The target is the T6SS Transcription factor RovC-like DNA binding domain-containing protein.

Target sequence: MGQAIQAFLDKPPPGDTLTSYDREHMKLYMRLLDAERDGADWREAVRVLFGLDPDRDPVQCRSIHDAHLARAHWMTEQGYRDLVRESQRKG

Starting nanobody binder, numbered sequentially: EVQLVESGGGTVQPGGSLRLSCEVSGTSVTSNLVGWDRQAPGKQRELVATITFGGYTSYADSVKGRFAISRDKDKNTVYLEMNNLKPEDTAVYYCDVVYTYDDSNDLRVSWGQGTQVTVSS

The predicted pose of the binder on its target:
């Protein structure tokens, strides 16, 4: 049984703190970063990770890809801190 | 249950080097986002370095070019190689892992007891 494509926005909600959208899409963010590191073409990434057809609407697909990739970078550089802080409050 | 044990800390002169180790059990270091953070006395806990399950690395500006995060899948261990250490690097260093139990987005974070790094001037 294949994995269902999770619903996504055209761009992640902006901000300097971790959002619920970010938590729900953490795996997507990690896979985007890994695809970038592996040199994958953005069209392949958007087809595989978002389930979109980049040949039908390449401008929107690229925009969605780039917005999520930018947020993914922010996640590993800044947003990770918020995850750790939340766990400290629970513990 | 996910557990992490940090080791490798110690006292070193400015300009020195240390290699921290973090042994992880209960999950794989290549299947999760893993990181190192640190806390100096009187300061907030701050992010140092992260590595994704595919190997993408990120560093705080204060340690870029001096620290390197890596991992060993066979030993299920994460490392932080620290070079050119400075007094401001003095802190307790913690290894942490972000994981889920399944394909859900119910994220969990676990960390260890920490290991002390002291850079004496």
């Amino acid at each position: 049984m294949g994995q269902a494509i999770q619903a996504f926005l055209d761009k992640p909600p902006p901000g300097d703190t971790l959002t619920s959208y970010d938590r729900e899409h953490m795996k997507l963010y990690m896979r985007l970063l890994d695809a970038e590191r592996d040199g994958a073409d953005w069209r392949e990434a958007v087809r595989v990770l978002f389930g979109l057809d980049p040949d039908r609407d390449p401008v929107q697909c690229r925009s969605i890809h780039d917005a999520h990739l930018a947020r993914a970078h922010w996640m590993t550089e800044q947003g990770y801190r918020d995850l750790v802080r939340e766990s400290q409050r629970k513990g | 249950e996910v557990q992490l044990v940090e080791s490798g800390g110690g006292t070193v002169q400015p300009g020195g080097s240390l290699r921290l180790s973090c042994e992880v059990s209960g999950t794989s270091v290549t299947s999760n986002l893993v990181g190192w953070d640190r806390q100096a006395p009187g300061k907030q806990r701050e992010l140092v370095a992260t590595i994704t399950f595919g190997g993408y690395t990120s560093y705080a500006d204060s340690v870029k070019g001096r620290f390197a995060i890596s991992r060993d899948k066979d030993k299920n261990t994460v490392y932080l190689e620290m070079n050119n250490l400075k007094p401001e690097d003095t802190a307790v260093y913690y290894c942490d892992v972000v994981y889920t139990y399944d394909d859900s987005n119910d994220l969990r974070v676990s960390w260890g007891q920490g290991t002390q790094v002291t850079v004496s001037s």

All structures and outcomes here are computed rather than measured, so read every change in binding as a prediction.

Q: Is the Val97Thr variant predicted to lose affinity for the target?

A: No, it gains predicted affinity, and the edit is kept. Val97, in the binder's CDR3, only grazes target Tyr80, whereas Thr97 makes a backbone hydrogen bond to it. Other CDR3 residues gain contacts with target Lys27 and Val84, although CDR2 loses packing against target Met30. Since the new bond uses the backbone, threonine may help by adjusting how the loop sits.

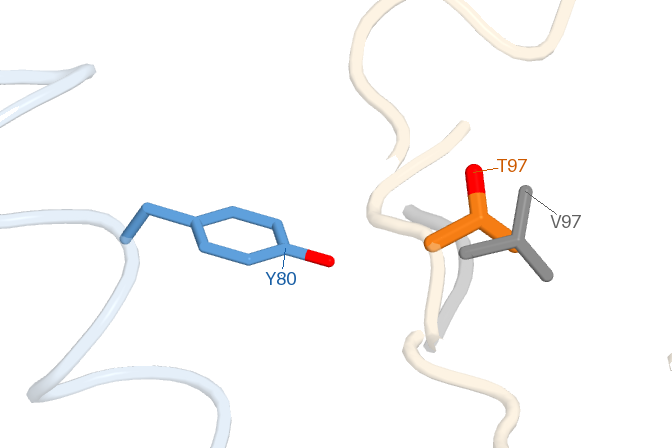
Val97Thr is shown beside target Tyr80, with the old side chain gray, the new one orange and the target blue. Throughout, dashed lines are the polar contacts of just the one model drawn; the discussion ignores those that don't recur across predictions.

Q: If Asn32Leu were the only difference from the best design so far, would predicted binding remain the same?

A: No, predicted binding would decrease, so Asn32 stays. This CDR1 asparagine brushes target Lys27 and Met30, while leucine finds no lasting contact. Binder Ser104 also loses its backbone hydrogen bond to target Lys27. In this setting, the added hydrophobic surface seems to go unused.

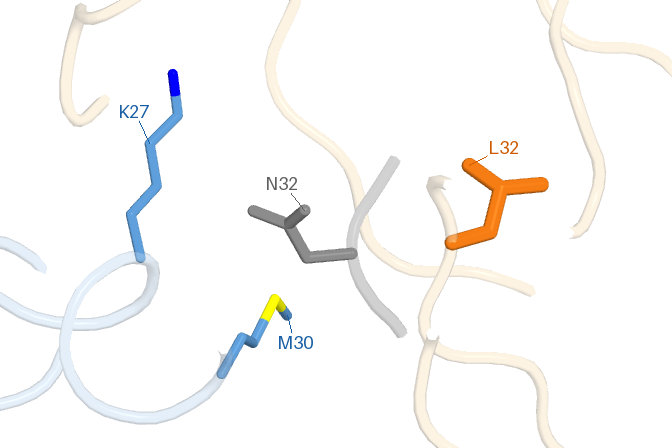
Asn32Leu is shown with target Lys27 and Met30.

Q: Where does the Phe53Met + Tyr56Ala variant stand relative to the best design so far in predicted binding?

A: It falls behind, and neither edit is kept. In CDR2, Phe53 skims target Asp34, while Met53 rests against target Met30. Tyr56 lies against target Leu33 and His73, whereas the much smaller alanine packs only against target Arg37. The cost cannot be assigned to either edit alone.

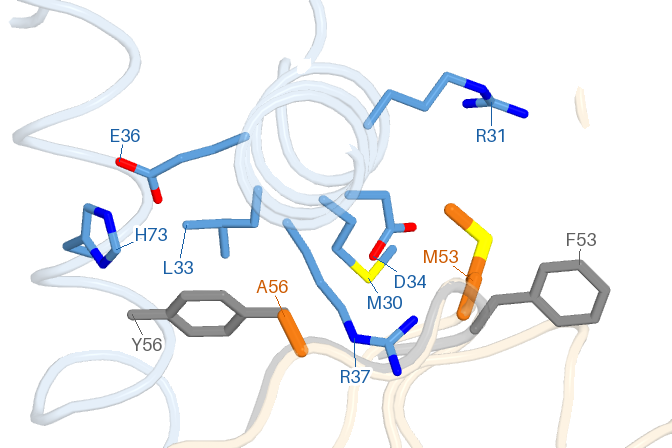
Phe53Met + Tyr56Ala is shown with target Met30, Leu33, Asp34, Arg37 and His73.

Q: Would you expect Val29Phe + Asn32Tyr to loosen this binder's hold on the target?

A: No, the modelled hold tightens, and both CDR1 edits carry forward. Tyr32 packs against target Lys27 and Met30, which asparagine only brushed. Position 29 has no stable target contact before or after. The tyrosine ring may suit those long target side chains, and Phe29 may shape the loop, but this variant cannot separate the two effects.

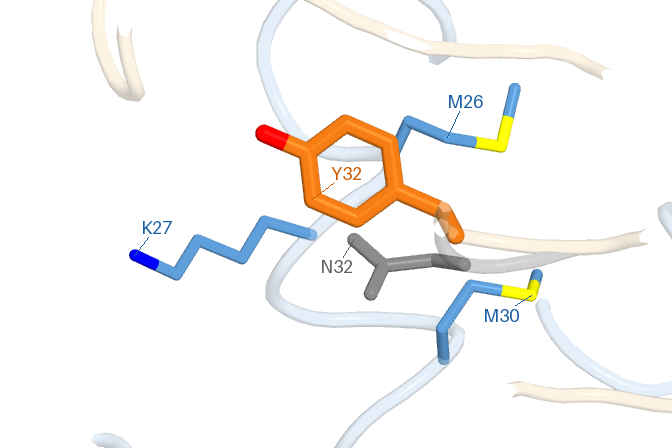
Asn32Tyr is shown with target Met26, Lys27 and Met30.

Q: Does the Ser58Pro variant lose predicted affinity for the target?

A: Yes, the predicted loss is large, and Ser58 stays. This CDR2 serine lightly touches target Thr76 and Glu77. Proline packs against that threonine, but binder hydrogen bonds to target Asp34, Tyr80 and Arg85 disappear. Proline restricts the backbone and lacks an amide hydrogen, so it may distort the strand and disturb distant contacts.

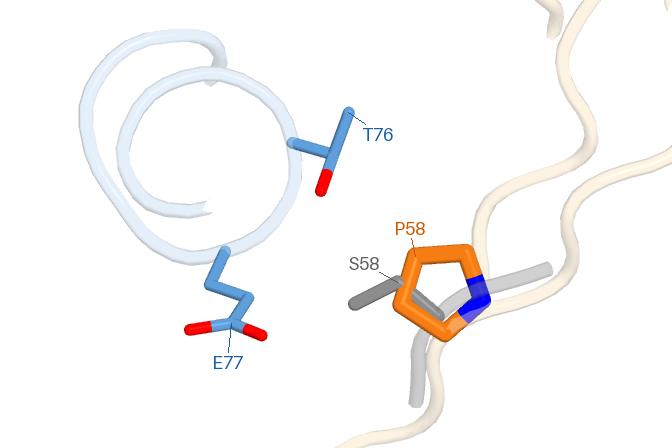
Ser58Pro is shown with target Thr76 and Glu77.

Q: With Tyr32Leu as the only change to the best design so far, would modelled binding remain the same?

A: No, modelled binding would increase, and Leu32 is adopted. Its packing shifts from target Met30 to Met26 while retaining Lys27. Binder Thr100 and Asp103 also engage that lysine, and binder Val98 gains a backbone hydrogen bond to target Tyr80. This design differs from the unfavorable Asn32Leu variant only by Val29Phe, so Phe29 matters here, perhaps by positioning CDR1 so that leucine reaches the target.

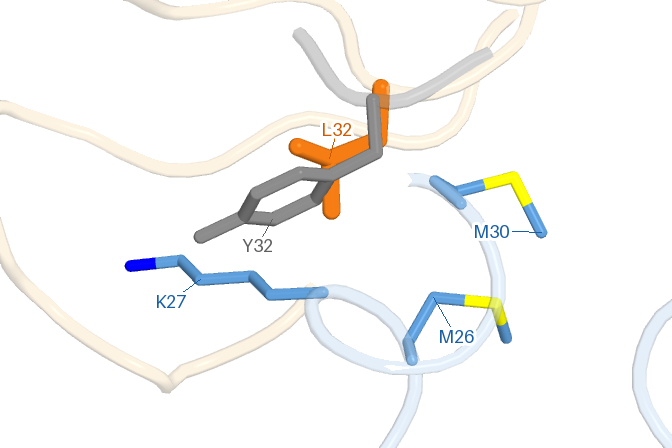
Tyr32Leu is shown with target Met26, Lys27 and Met30.

Q: Where does Ser58Asn stand against the best design so far in computed binding?

A: About level, and it is not adopted. Asparagine replaces serine's glancing contacts with a hydrogen bond to the backbone of target Thr76. Polar groups give up bonds to water when they pair, which may explain the lack of a net gain.

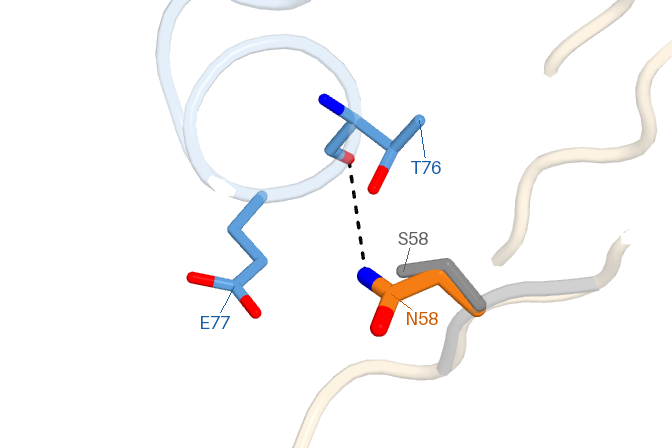
Ser58Asn is shown with target Thr76 and Glu77.

Q: Would you expect Tyr56Ala alone to loosen the binder's hold?

A: No, the predicted hold is essentially unchanged, and Tyr56 stays. Alanine gives up the packing and hydrogen bond with target His73 but still meets target Leu33 and Arg37. The ring therefore appears dispensable in this design, despite its contacts.

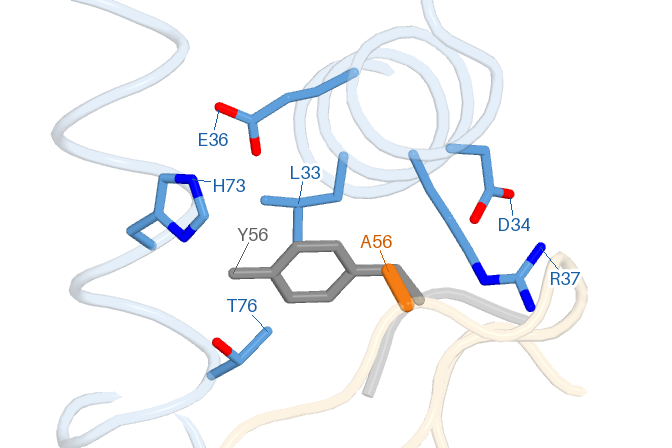
Tyr56Ala is shown with target residues including Leu33, Arg37 and His73.

Q: Is the Phe53Met variant expected to lose affinity?

A: No, predicted affinity is preserved, though the edit is not kept. Both side chains merely skim target Asp34. Each half of Phe53Met + Tyr56Ala is thus tolerated alone here, so the earlier setback may reflect their combination or the different CDR1 present then.

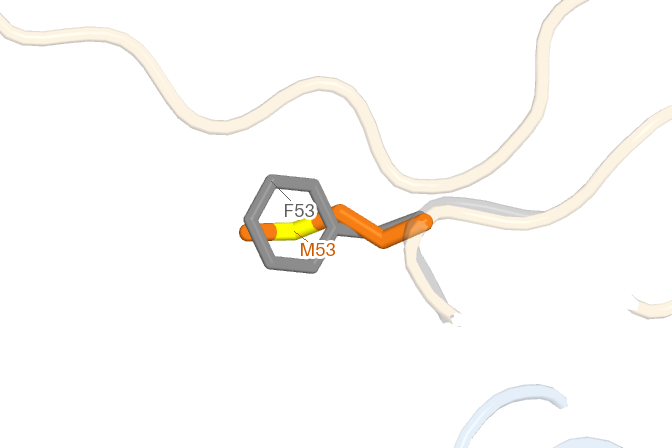
Phe53Met is shown with no target residue near enough to draw.

Q: If Leu33Thr were the binder's only change, would predicted binding remain the same?

A: No, predicted binding would fall sharply, so the edit is dropped. Binder Leu33, in CDR1, spans target Met30, Thr76 and Tyr80, whereas threonine reaches only the tyrosine. Binder Val109 also loses its packing against target Leu83. A shorter, more polar side chain probably leaves this largely hydrophobic patch underfilled.

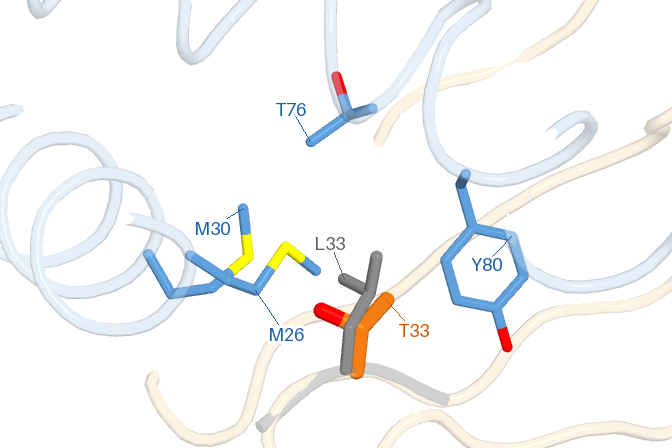
Binder Leu33Thr is shown with target Met26, Met30, Thr76 and Tyr80.

Q: How does Leu107Gln + Val109Asn compare with the best design so far in predicted binding?

A: It is far behind and is discarded. In CDR3, Leu107 lies against target Arg23 and Met26, and Val109 against target Leu83, Val84 and Ser87. Gln107 keeps the methionine contact and hydrogen bonds to the target backbone, but Asn109 only grazes target Tyr80 and Ser87. The new bonds apparently cannot repay the lost hydrophobic packing, though each edit's share is unknown.

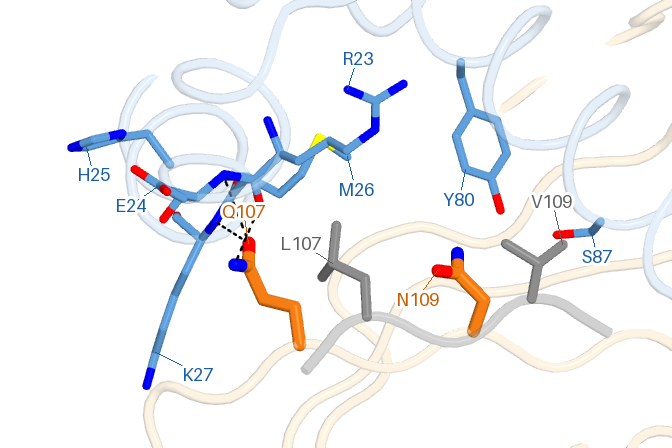
Leu107Gln + Val109Asn is shown with target residues including Arg23, Met26, Tyr80 and Ser87.

Q: Would you expect Thr50Val + Val109His to loosen the hold on the target?

A: Yes, the modelled hold loosens greatly, and neither edit is kept. In CDR2, Val50 packs against target Tyr80, which threonine only brushed. His109 retains target Leu83 but loses Val84 and Ser87, and binder Asp96 loses its backbone hydrogen bond to target Tyr80. The larger, polar histidine may fit poorly, but Val50 could also contribute.

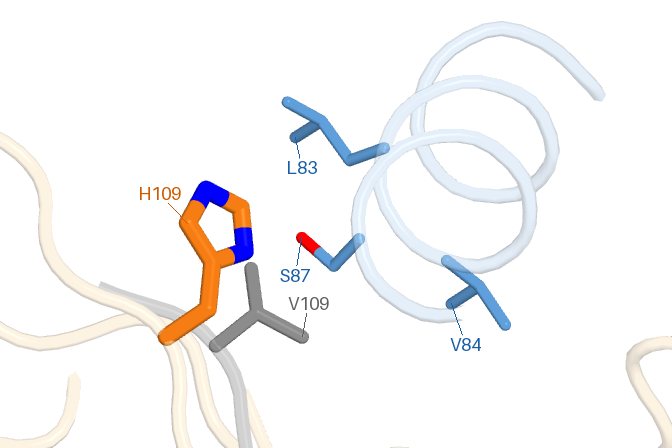
Val109His is shown with target Leu83, Val84 and Ser87.

Q: Does the binder variant Leu33Gln + Ser58Arg lose predicted affinity?

A: Yes, the predicted loss is large, and both edits are dropped. The modelled pose is too uncertain for contacts to explain the result. Glutamine brings a polar amide where leucine met target Met30, Thr76 and Tyr80, and arginine adds bulk and charge in place of a small serine. Either could be responsible.

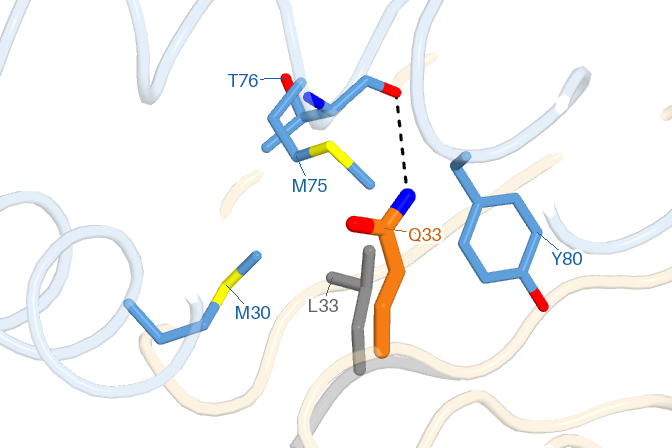
Binder Leu33Gln is shown with target Met30, Met75, Thr76 and Tyr80.

Q: If Asp96Thr + Val98Pro were the only difference from the best design so far, would computed binding remain the same?

A: No, computed binding would decrease, so these CDR3 edits are not kept. Thr96 preserves the packing against target Tyr80 and Val84 but loses aspartate's side-chain hydrogen bond to that tyrosine. Pro98 adds contact with target Met26, yet both it and binder Thr97 lose backbone hydrogen bonds to target Tyr80. The thinner bonding network plausibly explains the pair's cost.

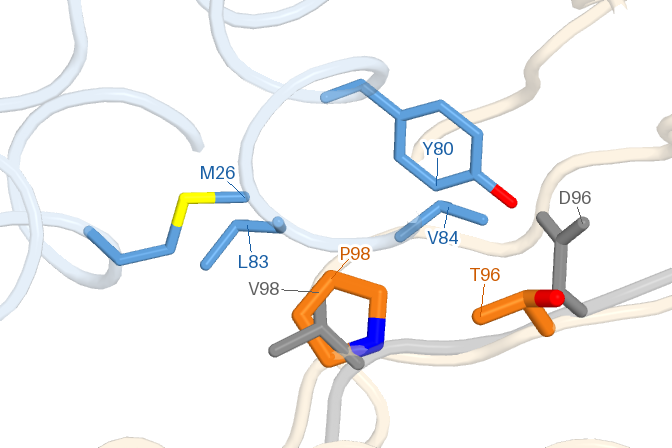
Asp96Thr + Val98Pro is shown with target Met26, Tyr80, Leu83 and Val84.

Q: Where does the binder variant Leu33Val + Ser104Arg stand in predicted binding?

A: Behind the best design so far, which stays unchanged. Val33 still meets target Met30 and Tyr80 but no longer Thr76. In CDR3, Arg104 only skims target Lys27, and the backbone hydrogen bonds from binder positions 103 and 104 to that lysine vanish. Valine's shorter reach, repulsion between arginine and lysine, or both may be at work.

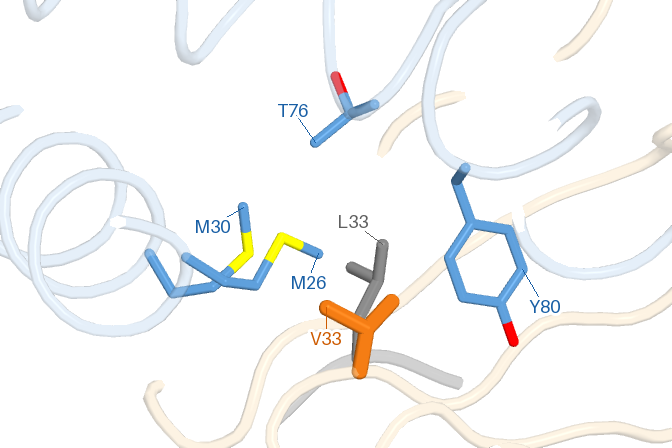
Binder Leu33Val is shown with target Met26, Met30, Thr76 and Tyr80.

Q: Would you expect Thr50Gln to loosen this binder's hold?

A: Yes, the predicted hold is much looser, and Thr50 stays. Threonine sits lightly against target Thr76 and Tyr80. Glutamine packs against target Thr76 and bonds to its backbone, but binder Leu33 loses that same residue, and binder Leu47 loses target Arg81. The longer side chain seems to crowd out its neighbors.

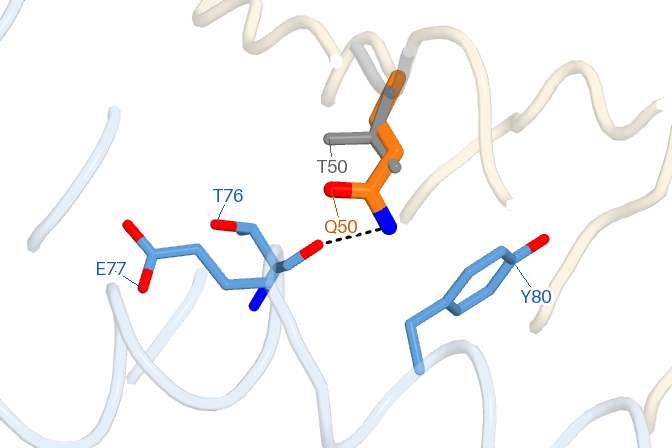
Thr50Gln is shown with target Thr76, Glu77 and Tyr80.

Q: Is the Thr52Tyr variant predicted to lose affinity?

A: Yes, predicted affinity drops steeply, and the edit is discarded. Thr52, in CDR2, rests against target Leu33 and hydrogen bonds to target Asp34. Tyrosine instead meets target Thr76 and Tyr80, while the binder's own Leu33 loses target Met30 and Thr76. The ring probably cannot fit threonine's space and forces a different pose.

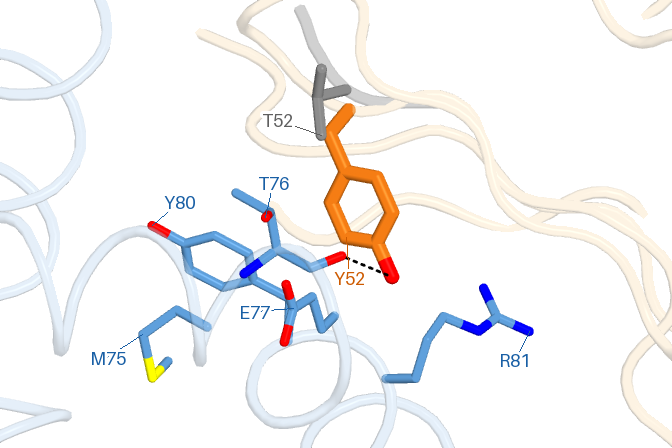
Thr52Tyr is shown near target Thr76 and Tyr80, with the old binder laid onto the new pose.

Q: If Asn105Asp were the only change, would predicted binding remain the same?

A: Yes, predicted binding would stay about the same, and the edit is not adopted. Asn105, in CDR3, grazes target Gln6 and Lys27. Aspartate forms a salt bridge with that lysine, but binder Asp103 and Ser104 lose their backbone hydrogen bonds to it. The exchange appears to be roughly even.

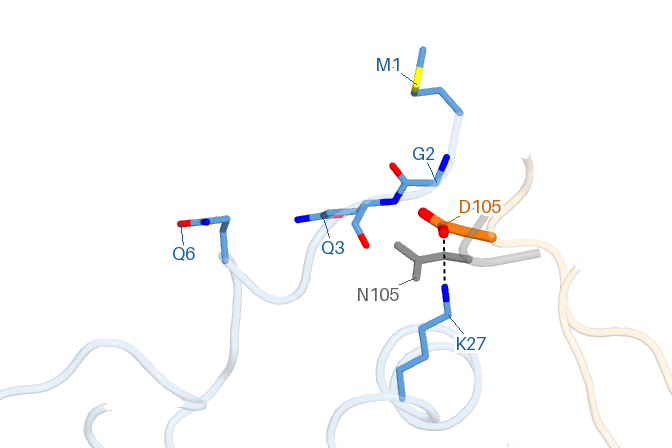
Asn105Asp is shown with target residues including Gln6 and Lys27.

The best design overall carries Val29Phe + Asn32Leu + Val97Thr. It is predicted to bind far better than the starting design, with a confidently modelled interface.

Final sequence: EVQLVESGGGTVQPGGSLRLSCEVSGTSFTSLLVGWDRQAPGKQRELVATITFGGYTSYADSVKGRFAISRDKDKNTVYLEMNNLKPEDTAVYYCDTVYTYDDSNDLRVSWGQGTQVTVSS

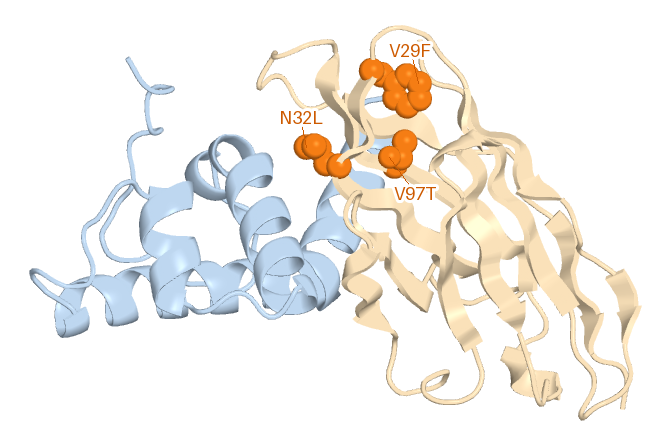
The final complex shows the target in pale blue, the binder in pale orange and the side chains changed from the start as orange spheres.

The predictions favor a binder that surrounds target Tyr80 with packing and hydrogen bonds. Binder Leu33, Leu47 and Val98 supply hydrophobic surface, while Asp96, Thr97 and Val98 supply the bonds. Along the target helices, they favor aliphatic side chains: binder Leu32, supported by Phe29, against target Met26 and Lys27, and probably binder Leu107 against target Arg23 and Met26 and binder Val109 against target Leu83, Val84 and Ser87. In CDR2 they favor compact residues at positions 50 and 52, with Thr52 bonding to target Asp34.

Binder positions 53, 56, 58 and 105 each tolerate a single substitution without predicted gain. The predictions argue against a shorter, polar residue at binder position 33, extra bulk at 50 or 52, proline at 58, and polar replacements at 107 and 109 together. They give little reason to add a hydrogen bond or salt bridge that displaces contacts already in place.